# Mutational analysis of a nanobody against a DUF5615 protein

The target is a bacterial DUF5615 domain-containing protein.

Target sequence: MRLLFDHNMSPRLVRSLSDLYPDSSHVSLVGLATADDRTVWQYAQTHDYIIVTKDSDFSDINVLLGFPPKTLWLRLGNCTTGDIERALRNGHMAITNFAADPTIGTLELFE

Starting nanobody, numbered sequentially along the chain: QVQLVETGGGLVQPGGSLRLSCTASGFTFSDYSMNWVRQAPGKGLEWLSGIYDNGKIRSYADSVKGRFTISRDNAKNTLYLQMNSLQPDDTAVYFCARSYPNPYVFGLENIDYWGQGTQVTVSS

All structures and outcomes here are computed predictions, not measurements, and real binding may differ.

## 1. K56F and R58N

The CDR2 mutations K56F and R58N are predicted to be strongly deleterious relative to the starting design, which remains the parent. In that design, binder Lys56 and Arg58 form backbone-to-backbone hydrogen bonds with Phe110 and Glu108 of a target strand, and rest against target Glu111 and Phe110, respectively. The mutant has no reliable modelled pose. Although those bonds use backbone atoms, the long, basic side chains may help position CDR2 beside this acidic stretch.

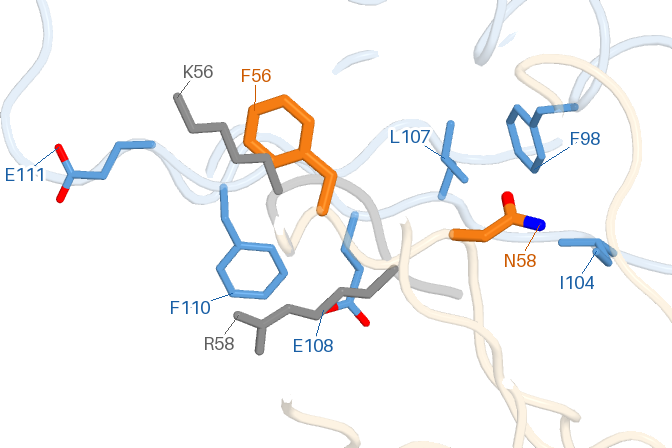
K56F and R58N overlaid on the parent's pose near target Glu108, Phe110 and Glu111, with old side chains gray, new ones orange and target residues blue. Each close-up shows one of several predicted models, with close polar atoms joined by dashes; some don't hold up in repeat predictions, and the text doesn't count them.

## 2. Y52F and V105A

With Y52F in CDR2 and V105A in CDR3, the mutant scores above the parent and replaces it. Binder Phe52 lies against Ala94 of a target helix, as the tyrosine does, so this nonpolar contact needs no hydroxyl. The shorter Ala105 gives up the valine's contact with target Asn97, which instead forms a hydrogen bond with binder Asn102. Either mutation could account for the gain.

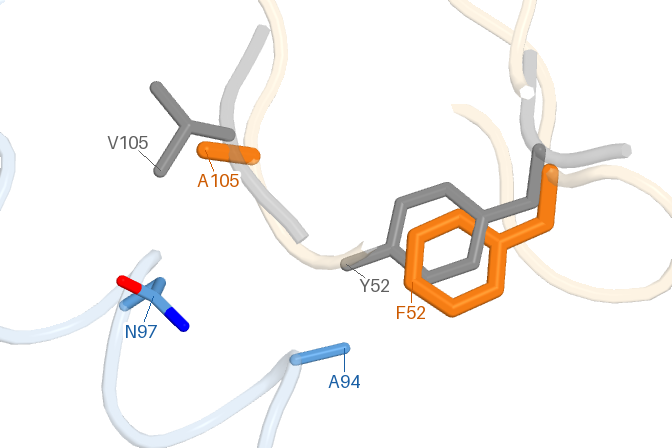
Y52F and V105A beside target Ala94 and Asn97.

## 3. R58K, S99G and Y104K

Combining R58K with the CDR3 mutations S99G and Y104K is predicted to be beneficial, and all three are carried forward. Binder Lys58 retains the arginine's charge and contacts, while position 99 makes no stable contact before or after. Binder Lys104 keeps the tyrosine's contact with target Met93, adds one with Ala94, and hydrogen-bonds to Asn97 through its backbone. Binder Asn102 loses its bond to that residue, and binder Phe106 reaches target Leu107. CDR3 may be settling differently against the target, though no single mutation can be credited.

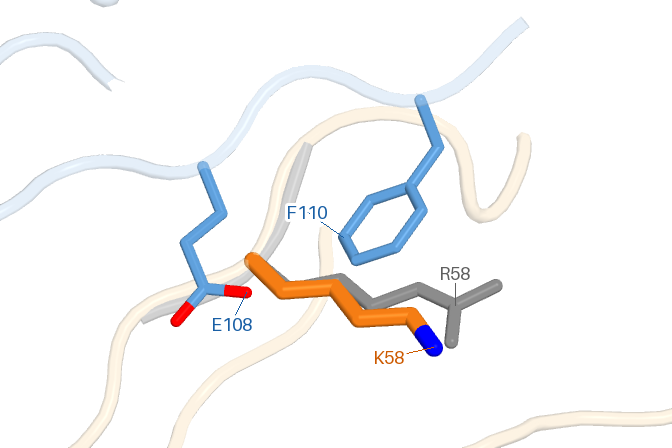
R58K beside target Glu108 and Phe110.

## 4. K58R and K104V

The mutant bearing K58R and K104V scores above the parent and becomes the new one. The restored binder Arg58 meets target Glu108 and Phe110 just as lysine does. Binder Val104 retains the contact with target Met93 and the backbone bond to Asn97, but no longer touches Ala94. The contacts do not explain the improvement, although a compact hydrophobic residue is a plausible partner for methionine.

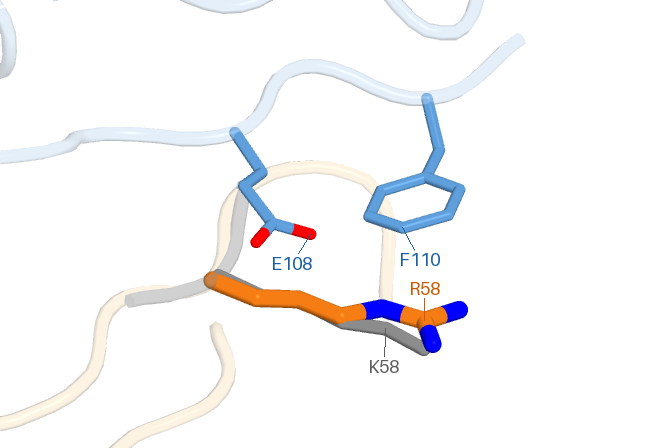
K58R with target Glu108 and Phe110.

## 5. S59D and V104Y

Together, S59D and V104Y score far below the parent and are discarded. The parent's CDR2 Ser59 hydrogen-bonds to the backbone of target Thr106, and its Val104 sits against the target helix; the mutant cannot be placed with confidence. Aspartate adds a charge and cannot donate a hydrogen bond as serine can, which may disturb the site. Tyrosine adds bulk but is accommodated in the starting design.

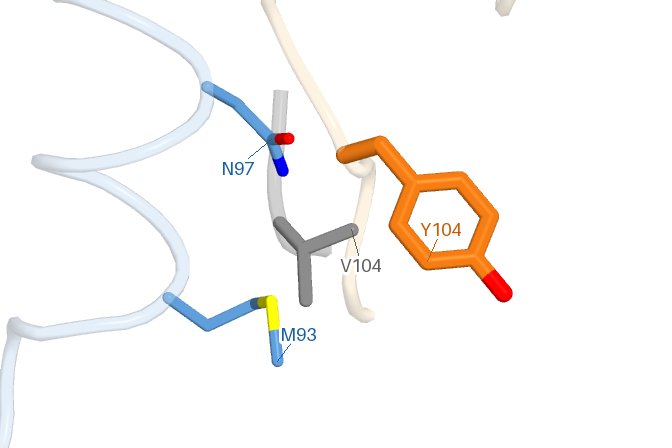
V104Y overlaid on the parent's pose near target Met93 and Asn97.

## 6. R58V and F106V

R58V with F106V is predicted to be strongly deleterious, so the parent stands. Binder Val58 preserves the backbone pairing with target Glu108 and still touches Phe110, so that pairing alone is insufficient. In CDR3, Val106 loses the phenylalanine's contact with target Leu107 and only grazes Asp101 and Ile104. Binder Val104 and Ala105 also lose the parent's contacts with target Asn97, suggesting that the aromatic ring helps seat the loop, though the lost charge at 58 may contribute too.

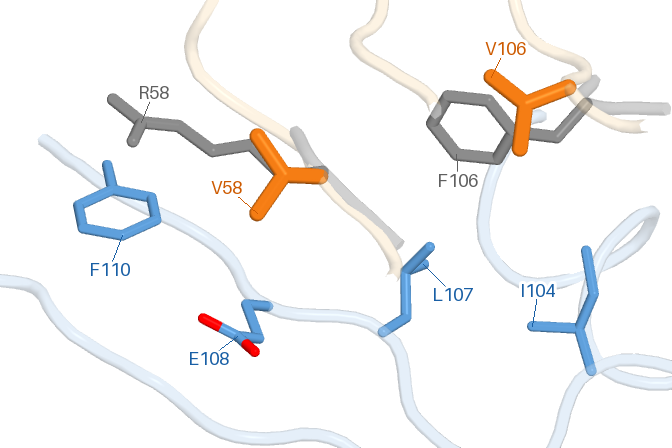
R58V and F106V among target Ile104, Leu107, Glu108 and Phe110.

## 7. I57L, S59E and V104T

The triple mutant I57L, S59E and V104T scores far below the parent and is not kept. The parent's CDR2 Ile57 lies against target Leu107 and Leu109, a hydrophobic patch on the strand. Leucine changes the shape offered to that patch, glutamate replaces the small hydrogen-bonding serine, and threonine adds polarity to the partner of target Met93. No dependable pose emerges to distinguish these effects.

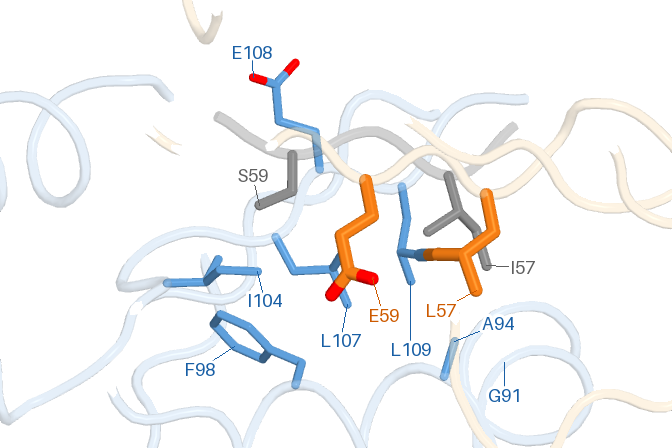
I57L and S59E near target Ile104, Leu107, Glu108 and Leu109.

## 8. I57H and S59V

I57H and S59V are predicted to be deleterious, leaving the parent unchanged. Binder His57 touches target Ala94 and Leu109 but leaves Leu107. Binder Val59 trades the hydrogen bond to target Thr106 for nonpolar contacts with Ile104 and Leu107. In CDR3, Asn102 and Pro103 take over from Val104 at target Met93 and Asn97. The new contacts apparently fail to compensate for those lost.

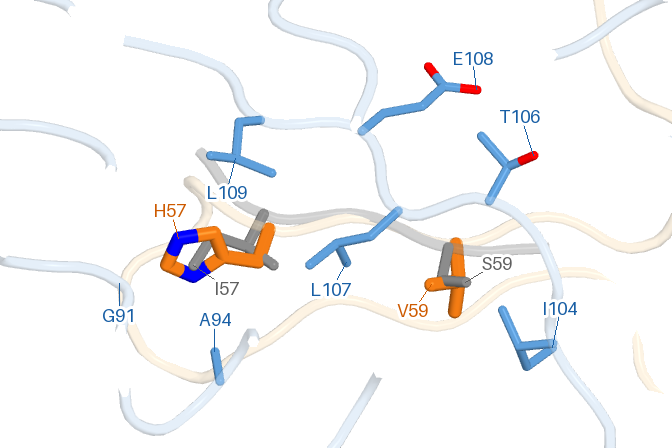
I57H and S59V with target Ala94, Ile104, Thr106, Leu107 and Leu109.

## 9. F52D and V104N

Introducing F52D and V104N gives a mutant that scores below the parent and is set aside. Binder Asp52 loses the ring's contact with target Ala94. Binder Asn104 retains the interactions with target Met93 and Asn97 and, along with binder Ile57, now touches Ala94. Since the helix is still contacted, the cost may lie in presenting polar groups to its nonpolar side chains.

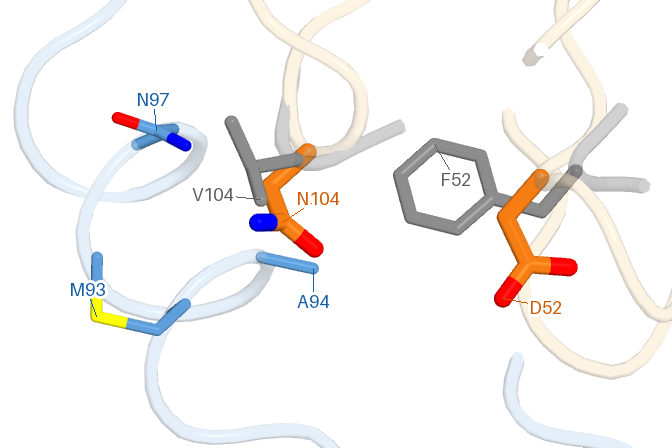
F52D and V104N beside target Met93, Ala94 and Asn97.

## 10. K56E, V104I and F106G

The combination of K56E, V104I and F106G is predicted to be highly deleterious and is not adopted. Its position on the target is uncertain. The parent's contacts suggest two liabilities: binder Glu56 brings a negative charge toward target Glu111, and binder Gly106 lacks the ring that meets target Leu107. V104I is chemically milder, but its effect cannot be separated.

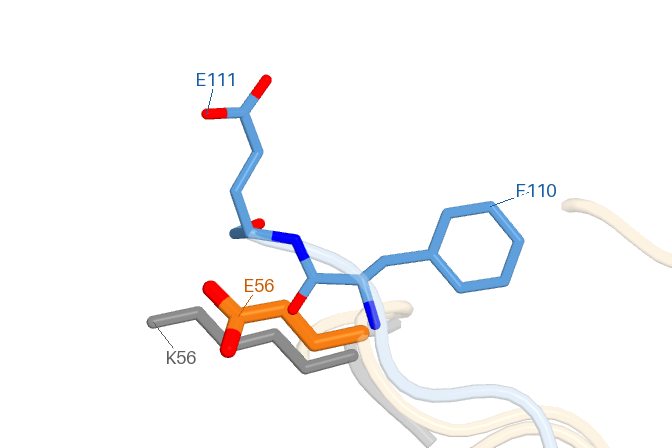
K56E overlaid on the parent's pose beside target Phe110 and Glu111.

## 11. K56S and I57G

With K56S and I57G, the design scores far below the parent, which is retained. Binder Ser56 keeps the backbone bond to target Phe110 but loses the lysine's packing against Phe110 and Glu111. Binder Gly57 merely brushes the strand, and CDR3 loses packing against target Met93 and Asn97. Although binder Phe52 now reaches target Leu107, the backbone pairing appears to need side-chain packing of its own.

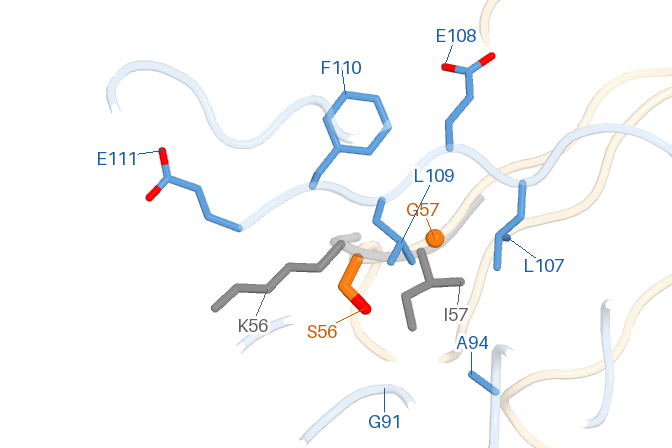
K56S and I57G along target Leu107 to Glu111.

## 12. R58M and L108R

R58M paired with the CDR3 mutation L108R is predicted to be strongly deleterious, and neither is kept. No reliable complex is obtained. Methionine is long and flexible but lacks the charge that binder Arg58 holds near target Glu108. Binder Leu108 has no consistent target contact in the parent, so any effect of replacing it might act through the shape of the loop.

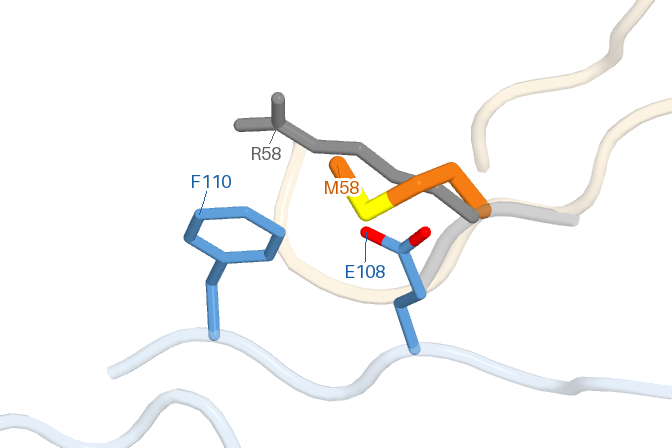
R58M near target Glu108 and Phe110.

## 13. R58L and S59I

The R58L and S59I mutant scores far below the parent and is dropped. In the parent these positions hydrogen-bond to the backbone of target Glu108 and Thr106, whereas the mutant's binding mode is unresolved. Losing a charge and a hydroxyl together may be costly, even beside a strand rich in hydrophobic residues.

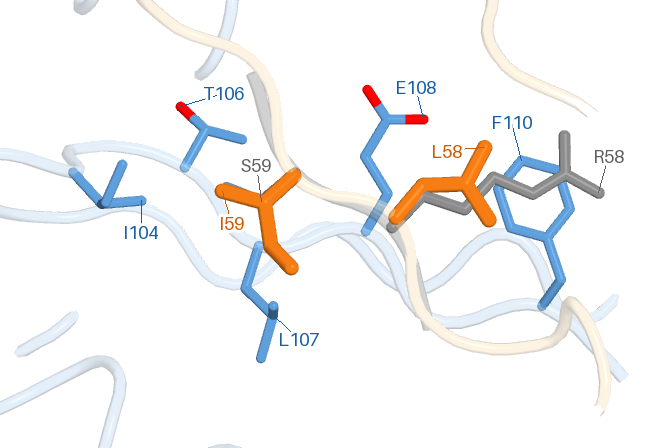
R58L and S59I with target Thr106, Leu107, Glu108 and Phe110.

## 14. G55F, I57Q and R58I

Three CDR2 mutations, G55F, I57Q and R58I, are together predicted to be highly deleterious, so the parent remains. The mutant has no well-defined pose. Binder Gly55 only skims target Phe110 in the parent, and a ring there could crowd or constrain the loop. Glutamine also offers a polar group to target Leu107 and Leu109, while isoleucine removes the charge of binder Arg58.

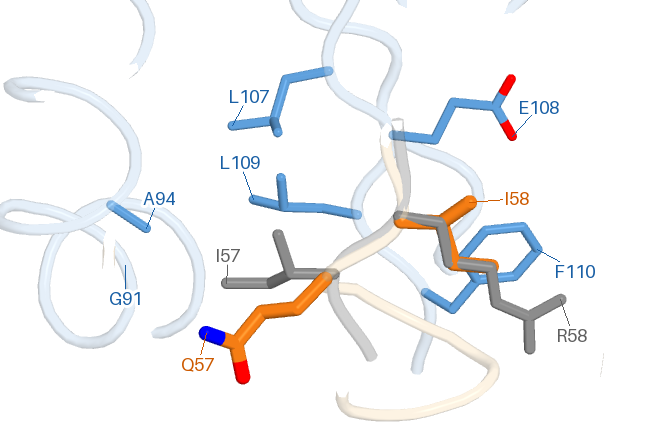
I57Q and R58I overlaid on the parent's pose along target Leu107 to Phe110.

## 15. F52Y and V104Y

Restoring two starting residues through F52Y and V104Y scores below the parent, and neither reversion is adopted. Binder Tyr52 still meets target Ala94. Binder Tyr104 touches target Met93 and Asn97 without the valine's backbone bond; binder Ala105 leaves Asn97, and binder Asn102 bonds to it instead. This CDR3 arrangement may be less favorable. Because a pose survives here with V104Y, S59D seems the likelier cause of the larger loss in mutant 5.

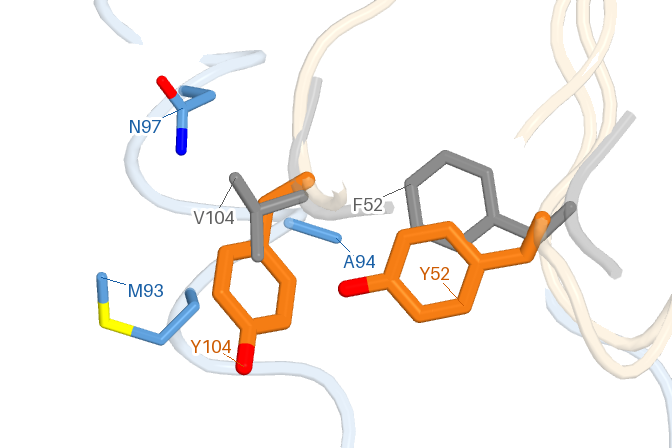
F52Y and V104Y beside target Met93, Ala94 and Asn97.

## 16. R58K and N110A

R58K with the CDR3 mutation N110A is predicted to be deleterious, and the parent is kept. Binder Lys58 reproduces the arginine's interactions with target Glu108 and Phe110, and binder position 110 has no stable contact in either form. The contacts leave the decline unexplained. A preference for arginine would agree with mutant 4, provided the other mutations drive the gain in mutant 3.

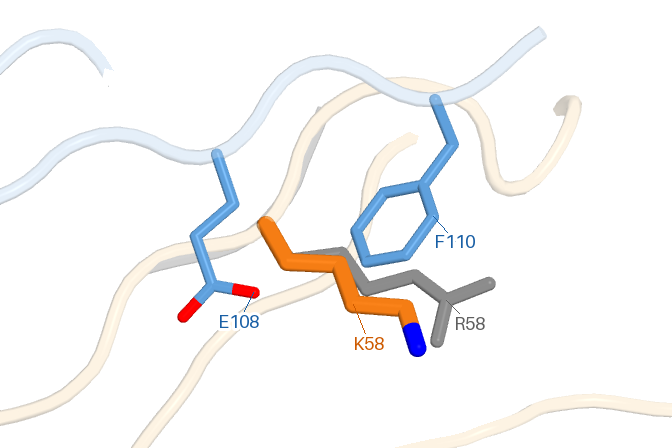
R58K against target Glu108 and Phe110.

## The final design and what the target favors

The best design is mutant 4, which differs from the start by Y52F, S99G, Y104V and V105A. It scores far above the starting design, and its interface is predicted with moderate confidence.

Final sequence: QVQLVETGGGLVQPGGSLRLSCTASGFTFSDYSMNWVRQAPGKGLEWLSGIFDNGKIRSYADSVKGRFTISRDNAKNTLYLQMNSLQPDDTAVYFCARGYPNPVAFGLENIDYWGQGTQVTVSS

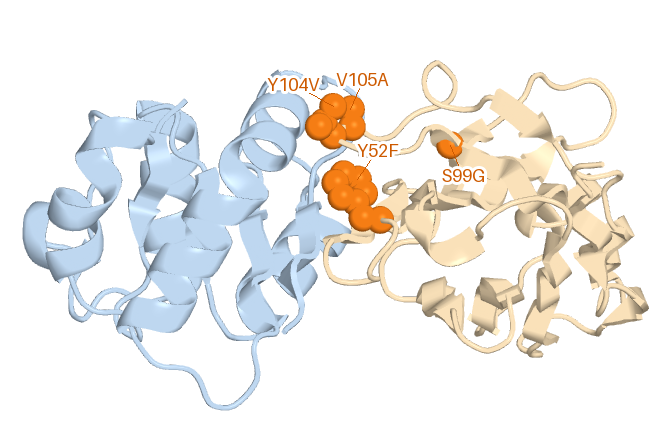
The final complex, with the target pale blue, the binder pale orange and side chains that differ from the start as orange spheres.

The predictions favor a CDR2 that pairs with the target strand from Thr106 to Phe110. On the binder, this calls for long, basic side chains at 56 and 58, a hydrophobic isoleucine at 57 against the two target leucines, and a small hydrogen-bonding serine at 59. The binder framework extends the interface: Trp47 meets target Ile104, Tyr60 meets target Glu108, Asp62 meets target Phe67, and Lys65 hydrogen-bonds to target Asn62 and Thr106.

Against the target helix, the favored combination is nonpolar, with binder Phe52, Val104 and Ala105 on target Ala94, Met93 and Asn97, respectively, and a backbone bond from Val104 to that asparagine. Binder Phe106 supplies a large ring against target Leu107.

The predictions disfavor acidic residues at binder positions 52, 56 and 59, uncharged replacements at 56 and 58, bulkier residues at 59, polar residues at 57, and shortened side chains at 57 or 106. Since every mutant carries several mutations, these preferences for individual positions remain inferences.